The target is a protein of peptidase family S51 from Corynebacterium epidermidicanis. Its binding site is a broad, largely hydrophobic surface of beta strands flanked by helices and loops. The starting design, an 86-residue minibinder, pairs its own strands with the target's, backbone to backbone, and rests its helices alongside. All structures and binding outcomes here are computed predictions rather than laboratory measurements.

Target sequence: MLGSVDTVYVAGGETFDLLQVMHTSGAFEMLKDKVAAGLTYIGTSAGSVVAGPTIEHIAPMDSPEKAPDLHDYTGLSLVDACIVPHASGTIPAYPISVIEEIVAKFGERLPLQLLNDGQALLVEDGKATLI

Starting binder sequence: DEEEKFVKKIIKRLKKNARRKVILFDWDSYKLTKLFFKFLKDYLNINVFLIHPDNDDGEYYFIYVNFDDDDDEYEVEFEEEDDDDD

The two are predicted to dock like this:
């Protein structure tokens, strides 16, 4: 099906549930293979988080308990950044204390990239630019 | 209108000749999704596979979008392709 498709757009939702669905549907390996072959990947919110090396860092913001059968938090590994979306601290569901917890627990070990409203990470031919 | 400016900023930065593009952001809305489809069609001449949650029910639709048949009404065509069968 994706042989004629140039782009995939992965919308938000709950990050752990999204990764689990990608595995059970077969989309996880398919997306990795297709992007390596040239498919453009667009992700927003949870769709941004799953594109990195792991989703473990997002646990304070999301709900691992919604994916109880998910034991491997390895992401699609399309970029070398662990995205922290909604990082302004002004969104009521994601106060600055949640962002600070993520940074405190994971910031020394993982390559966190905070994104605020109006920011995007562009990776083209392996080169990352924050805009 | 702010969503349109955001999408245009991203599209302007895309290098049409670059391979393996990954675009990650945090702003999630139906308006942004539709704007991306509108402007990606004009810039990249693409077909899109959309993975989208269904109205906050916690389910995900795998939607194949074909721009060739219907430019302004191509938003949703549910595709029941089973990725695990083969």
């Amino acid at each position: 099906m994706l042989g004629s498709v140039d782009t995939v757009y992965v919308a938000g939702g709950e990050t752990f549930d999204l990764l689990q669905v990608m595995h059970t549907s077969g989309a996880f390996e398919m997306l990795k293979d297709k992007v390596a072959a040239g498919l453009t990947y667009i992700g927003t919110s949870a769709g941004s988080v799953v594109a990195g090396p792991t989703i473990e860092h997002i646990a304070p913001m999301d709900s691992p308990e919604k994916a109880p059968d998910l034991h491997d938090y390895t992401g699609l590994s399309l970029v070398d950044a662990c995205i922290v979306p909604h990082a302004s601290g002004t969104i009521p569901a994601y106060p600055i204390s949640v962002i600070e917890e993520i940074v405190a627990k994971f910031g020394e070990r993982l390559p966190l990239q905070l994104l605020n409203d109006g920011q995007a990470l562009l990776v083209e031919d392996g080169k990352a630019t924050l805009i | 209108d702010e969503e349109e400016k955001f999408v245009k900023k991203i599209i302007k930065r895309l290098k049409k000749n670059a391979r393996r593009k990954v675009i990650l952001f945090d702003w999630d809305s139906y308006k942004l999704t539709k704007l991306f489809f509108k402007f990606l069609k004009d810039y990249l001449n693409i077909n899109v596979f959309l993975i989208h949650p269904d109205n906050d029910d916690g389910e995900y639709y795998f939607i194949y979008v074909n721009f060739d048949d219907d430019d302004d009404e191509y938003e949703v065509e549910f595709e029941e392709e089973d990725d695990d069968d083969d």

Each round makes several replacements together in the baseline, the best binder so far, so the role of any single replacement is an inference.

Round 1 tries Arg20Glu + Leu24Lys + Gly58Lys. Leu24, on the binder's first strand, nestles among target Tyr41, Ser48, Ala51, Val79 and Ile83, while loop residue Arg20 and third-strand Gly58 only graze the target. Predicted affinity drops sharply, and no reliable bound arrangement emerges. A likely cause is the cost of burying lysine's charge in a mostly nonpolar pocket.

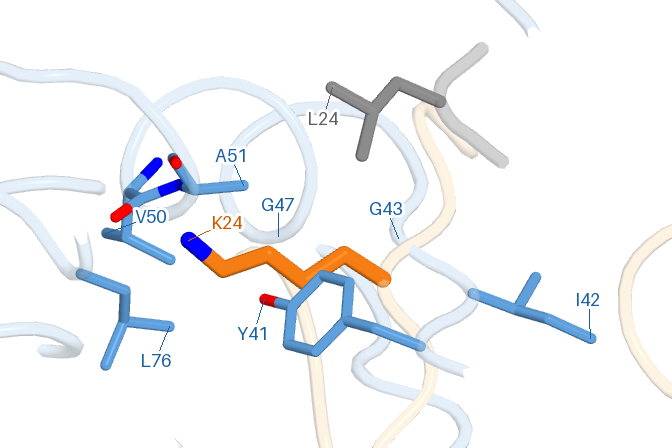
Leu24Lys laid onto the baseline's pose near target Tyr41, Ile42 and Ala51, with the old side chain gray, the new one orange and target residues blue. The close-ups each come from a single predicted structure, whose polar contacts are dashed; only those that persist from model to model count as bonds in the text.

Round 2 brings Phe6Gln + Ile23Gln. Phe6, in the first helix, lies against target Gly118, Gln119 and Ala120, and first-strand Ile23 touches target Ile42 and Leu122. Carrying these replacements, the binder is probably far weaker than the baseline. It cannot be placed with confidence, perhaps because glutamine's polar amide is a poor substitute at one or both hydrophobic contacts.

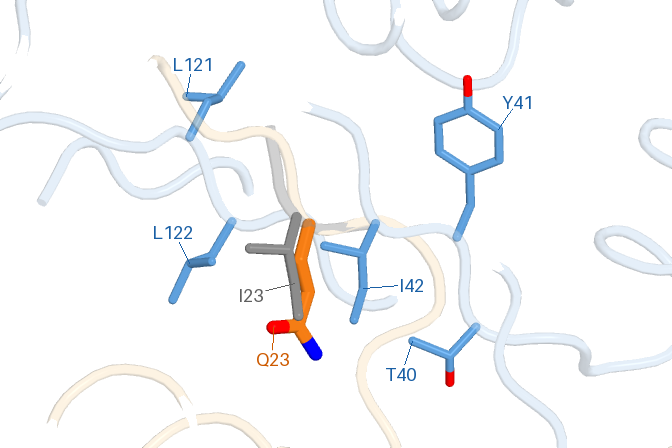
Ile23Gln beside target Tyr41, Ile42 and Leu122.

Round 3 combines Arg13Glu + Lys21Glu + Gly58Asn. First-helix Arg13 leans on target Ile131, first-strand Lys21 on target Thr40, and Gly58 skims target Asp17. Modelled binding trails the baseline's. Glu13 shifts to target Leu122, and Glu21 keeps its backbone pairing but leaves Thr40. Added negative charge may be unwelcome near target Glu124.

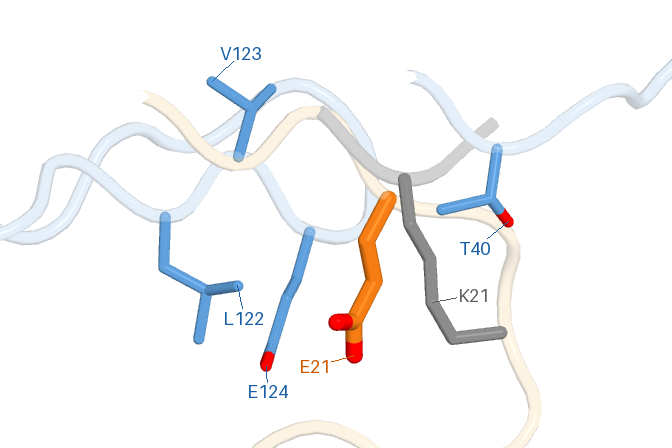
Lys21Glu with target Thr40, Leu122 and Glu124.

Round 4 tests Leu40Ala + Phe62Tyr + Asp84Leu. Third-strand Phe62 rests on target Val21 and Ser25, second-helix Leu40 brushes target Thr7 and Ile42, and Asp84 in the tail has no lasting partner. The replacements are predicted to make the binder bind worse. Its placement is uncertain, so contacts cannot tell us why.

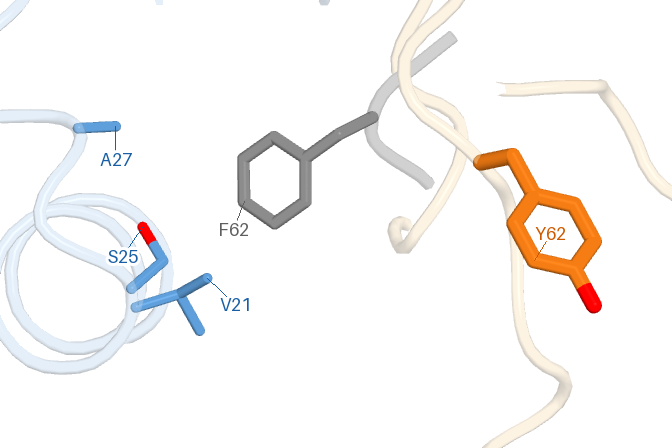
Phe62Tyr laid onto the baseline's pose, near target Val21, Ser25 and Ala27.

Round 5 makes Lys9Met + Phe37Leu + Glu81Gly. First-helix Lys9 hydrogen-bonds to the backbone of target Gly118, second-helix Phe37 touches target Tyr9, and Glu81 in the tail grazes target Met1. Side by side, variant and baseline are expected to bind about equally, so the baseline stays. Met9 finds target Ile131, while Leu37 and Gly81 make no stable contact. The lost interactions seem dispensable, or else the new one offsets them.

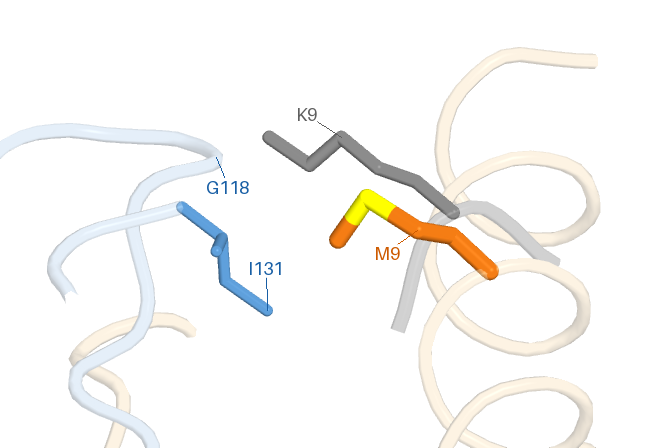
Lys9Met near target Gly118 and Ile131.

Round 6 tries Val22Ile + Asp26Pro + Asp83Glu. First-strand Val22 touches target Tyr41 and Val79. Asp26, just past that strand, sits against target Pro85, Leu115 and Asn116 and hydrogen-bonds to the backbone of target His86. Asp83 in the tail is free. Computed affinity goes down. Ile22 adds target Leu78, and Pro26 makes backbone bonds to the target but leaves Asn116. Losing aspartate's side-chain hydrogen bond, or stiffening the loop, may outweigh the gains.

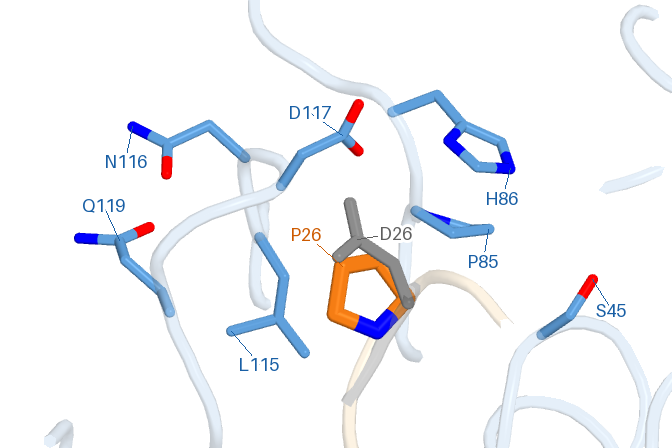
Asp26Pro among target Ser45, Pro85, His86 and Asp117.

Round 7 introduces Phe6Ala + Leu24Gln + Ile46Arg. Phe6 covers target Gly118 through Ala120, Leu24 fills its pocket, and loop residue Ile46 touches target Asp6 and Thr7. This variant is probably a much weaker binder than the baseline, and it has no dependable pose. As with lysine earlier, a polar group at binder position 24 is a plausible culprit, though removing the Phe6 ring could also matter.

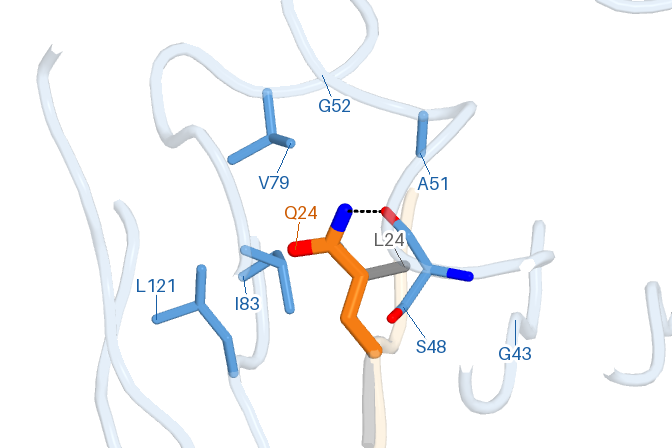
Leu24Gln with target Ser48, Ala51, Val79 and Ile83.

Round 8 pairs Ala18Gly + Phe49Thr. Loop residue Ala18 touches target Glu124, while second-strand Phe49 lies on target Leu2, Val5 and Val8. Predicted binding falls short of the baseline's, and the bound structure is uncertain. Threonine may be too small and polar for this greasy patch, and glycine may loosen the loop.

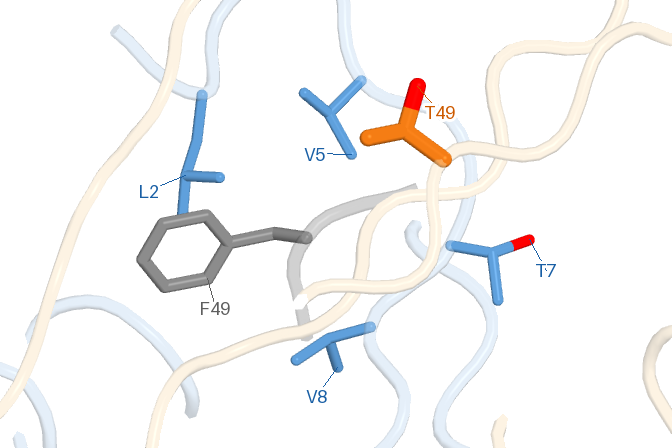
Phe49Thr laid onto the baseline's pose, beside target Leu2, Val5 and Val8.

Round 9 tests Ile46Ser + Pro53Arg, at opposite ends of the second strand. Ile46 rests on target Asp6 and Thr7, and Pro53 on target Gly12. The pair makes the modelled binder bind better, and it becomes the new baseline. Ser46 hydrogen-bonds to target Asp6, and Arg53 forms a salt bridge with target Asp17, despite lying near the target's positive Lys66. Both give an acidic target residue a polar partner, which may explain the gain.

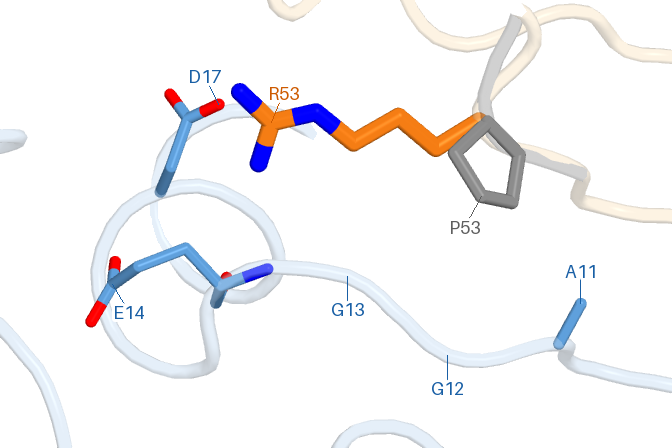
Pro53Arg near target Gly12, Glu14 and Asp17.

Round 10 applies Phe25Met + His52Lys + Phe62Leu. First-strand Phe25 is surrounded by target Tyr9, Ile42, Gly43, Thr44 and Ala120. Second-strand His52 skims target Ala11, and Phe62 covers target Val21 and Ser25. Against the baseline, the variant is predicted to bind more weakly. Met25 keeps the backbone bonds but no longer presses on Ile42 or Gly43, and Leu62 loses steady contact. Neither seems to fill the space as a flat ring does.

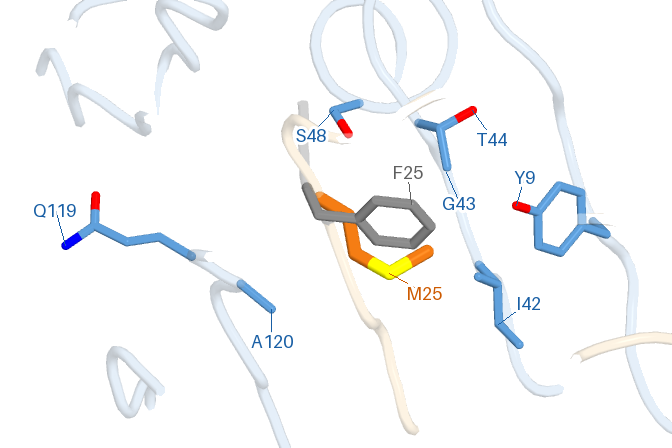
Phe25Met among target Tyr9, Ile42, Thr44 and Ala120.

Round 11 tries Ile10Leu + Phe25Ala + Phe62Tyr. First-helix Ile10 now only brushes target Ala120 and Ile131, and both phenylalanines sit as just described. Predicted affinity falls steeply. Leu10 settles more firmly on its neighbors, but Ala25 retains only backbone bonds and Tyr62 has no lasting contact. Strand pairing apparently cannot make up for the missing side-chain packing.

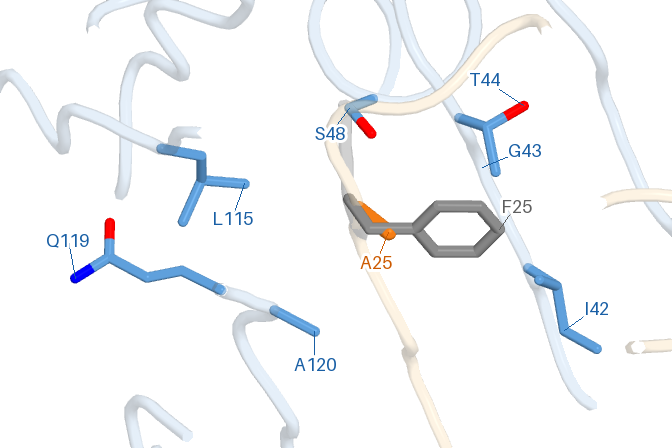
Phe25Ala with target Ile42, Gly43, Thr44 and Ala120.

Round 12 combines Ile10Val + Phe37Leu + Asn47Lys. Ile10 touches the target lightly, and Phe37 has no steady partner in this baseline. Second-strand Asn47 hydrogen-bonds to the backbone of target Ser4 and pairs with target Asp6 and Thr7. With these replacements the binder is probably stronger, and all are carried forward. Lys47 keeps the pairing and lies against Ser4, while Val10 and Leu37 stay clear of the target. Elsewhere, binder Ile51 gains contact with target Val8, and binder Tyr60 bonds to target Gly12. A subtle reseating may be responsible, but the contacts single out no cause.

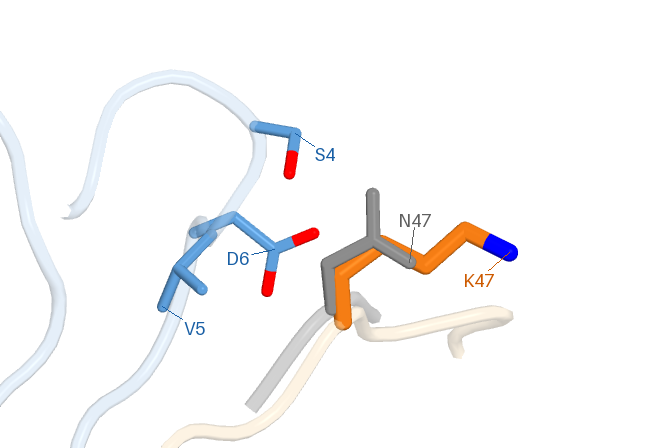
Asn47Lys beside target Ser4, Val5 and Asp6.

Round 13 makes Leu32Ile + Leu50Glu. Second-helix Leu32 grazes target Tyr9, and second-strand Leu50 presses against it. Computed binding lags behind the baseline's. Ile32 behaves much as leucine did, but Glu50 hardly reaches the tyrosine. A carboxylate is likely a poorer cover for that aromatic ring than leucine's hydrocarbon.

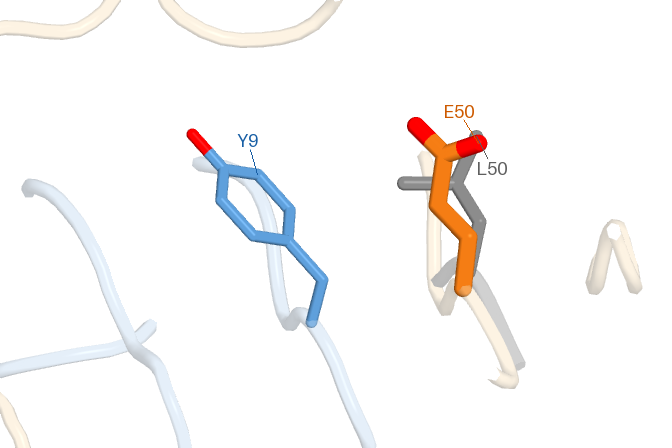
Leu50Glu next to target Tyr9.

Round 14 brings Ile23Val + Phe49Leu + Tyr61Arg. Ile23 touches target Leu122, Phe49 spans target Leu2, Val5 and Val8, and third-strand Tyr61 has no regular partner. The set is predicted to improve binding and joins the baseline. Val23 and Leu49 keep their backbone pairing but give up Leu122 and Leu2 respectively, and Arg61 makes no stable contact. Smaller hydrophobic residues appear to fit, although the contacts do not explain the gain.

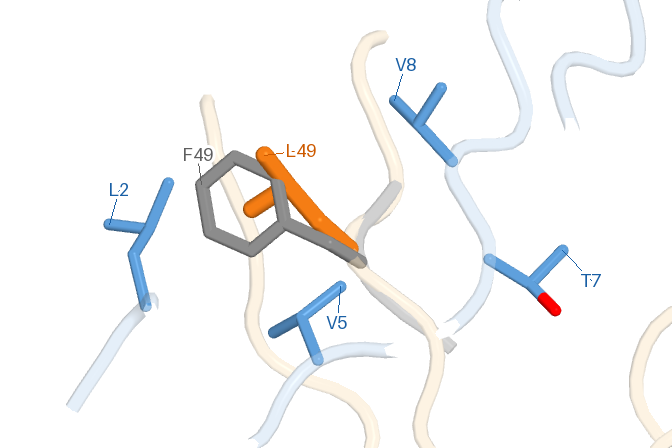
Phe49Leu with target Leu2, Val5 and Val8.

Round 15 tests Phe25Thr + Leu49Gln + Leu50Glu. Phe25 and Leu50 both lean on target Tyr9, and Leu49 on target Val5 and Val8. Compared with the baseline, this variant is expected to bind far more weakly. Thr25 holds on only through its backbone, Gln49 loses Val8, and Glu50 again just skims Tyr9. Making this cluster polar probably strips away much of its hydrophobic packing.

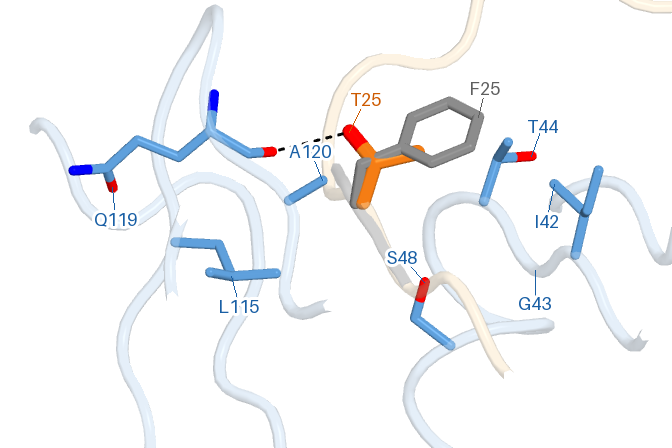
Phe25Thr near target Ile42, Thr44 and Ala120.

Round 16 tries Leu24Phe + Leu49Gly + Tyr60Asn. Leu24 occupies its pocket and Leu49 covers target Val5 and Val8. Third-strand Tyr60 lies on target Asp17, Leu18 and Val21 and hydrogen-bonds to the backbone of target Glu14. Predicted affinity goes down a long way. Phe24 trades the pocket for target Gly43, Gly49 keeps only backbone pairing, and Asn60 loses touch with the target. The ring may be too bulky for the pocket, while the other replacements seem too small to reach their partners.

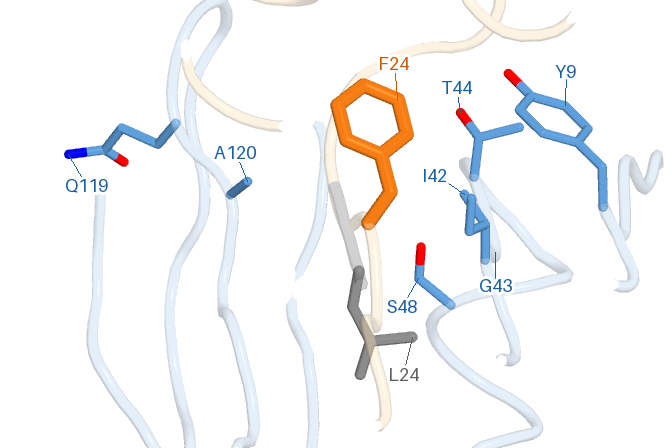
Leu24Phe with target Tyr9, Ile42, Gly43 and Ser48.

The best design overall comes from round 14, and it is predicted to bind far better than the start, with a confidently modelled interface. It carries Ile10Val + Ile23Val + Phe37Leu + Ile46Ser + Asn47Lys + Phe49Leu + Pro53Arg + Tyr61Arg.

Final binder sequence: DEEEKFVKKVIKRLKKNARRKVVLFDWDSYKLTKLFLKFLKDYLNSKVLLIHRDNDDGEYRFIYVNFDDDDDEYEVEFEEEDDDDD

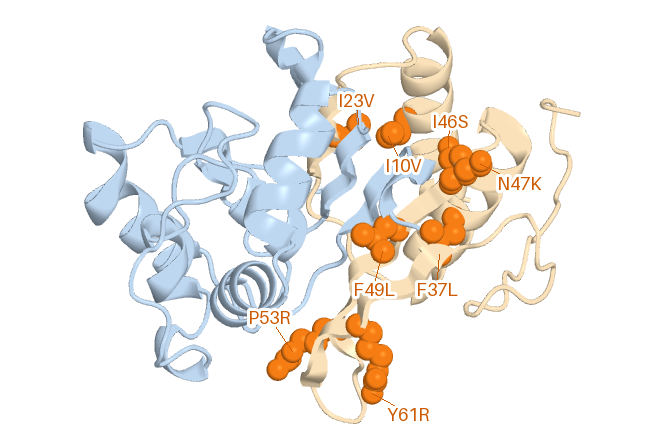
The whole final complex, with the target pale blue, the binder pale orange and side chains that differ from the start as orange spheres.

For this target, the predictions favor a binder whose strands pair with the target's through binder positions 21 to 25 and 47 to 51, backed by well-fitted hydrophobic side chains. That means leucine at 24 in the pocket by target Ala51 and Ile83, phenylalanine at 25 and leucine at 50 against target Tyr9, valine or isoleucine at 23, and leucine or phenylalanine at 49. They also favor keeping the binder's aromatic Phe6, Tyr60 and Phe62, and its hydrogen-bonding Asp26. Polar residues suit the rim, as with binder Ser46, Lys47 and Arg53, although the Arg53 salt bridge does not persist in the final model.

Bearing in mind that no replacement is tested alone, the predictions argue against polar side chains at binder positions 23, 24, 25, 49 and 50, extra bulk at 24, proline at 26, added acids near target Glu124, and replacing the phenylalanines at 6, 25 or 62.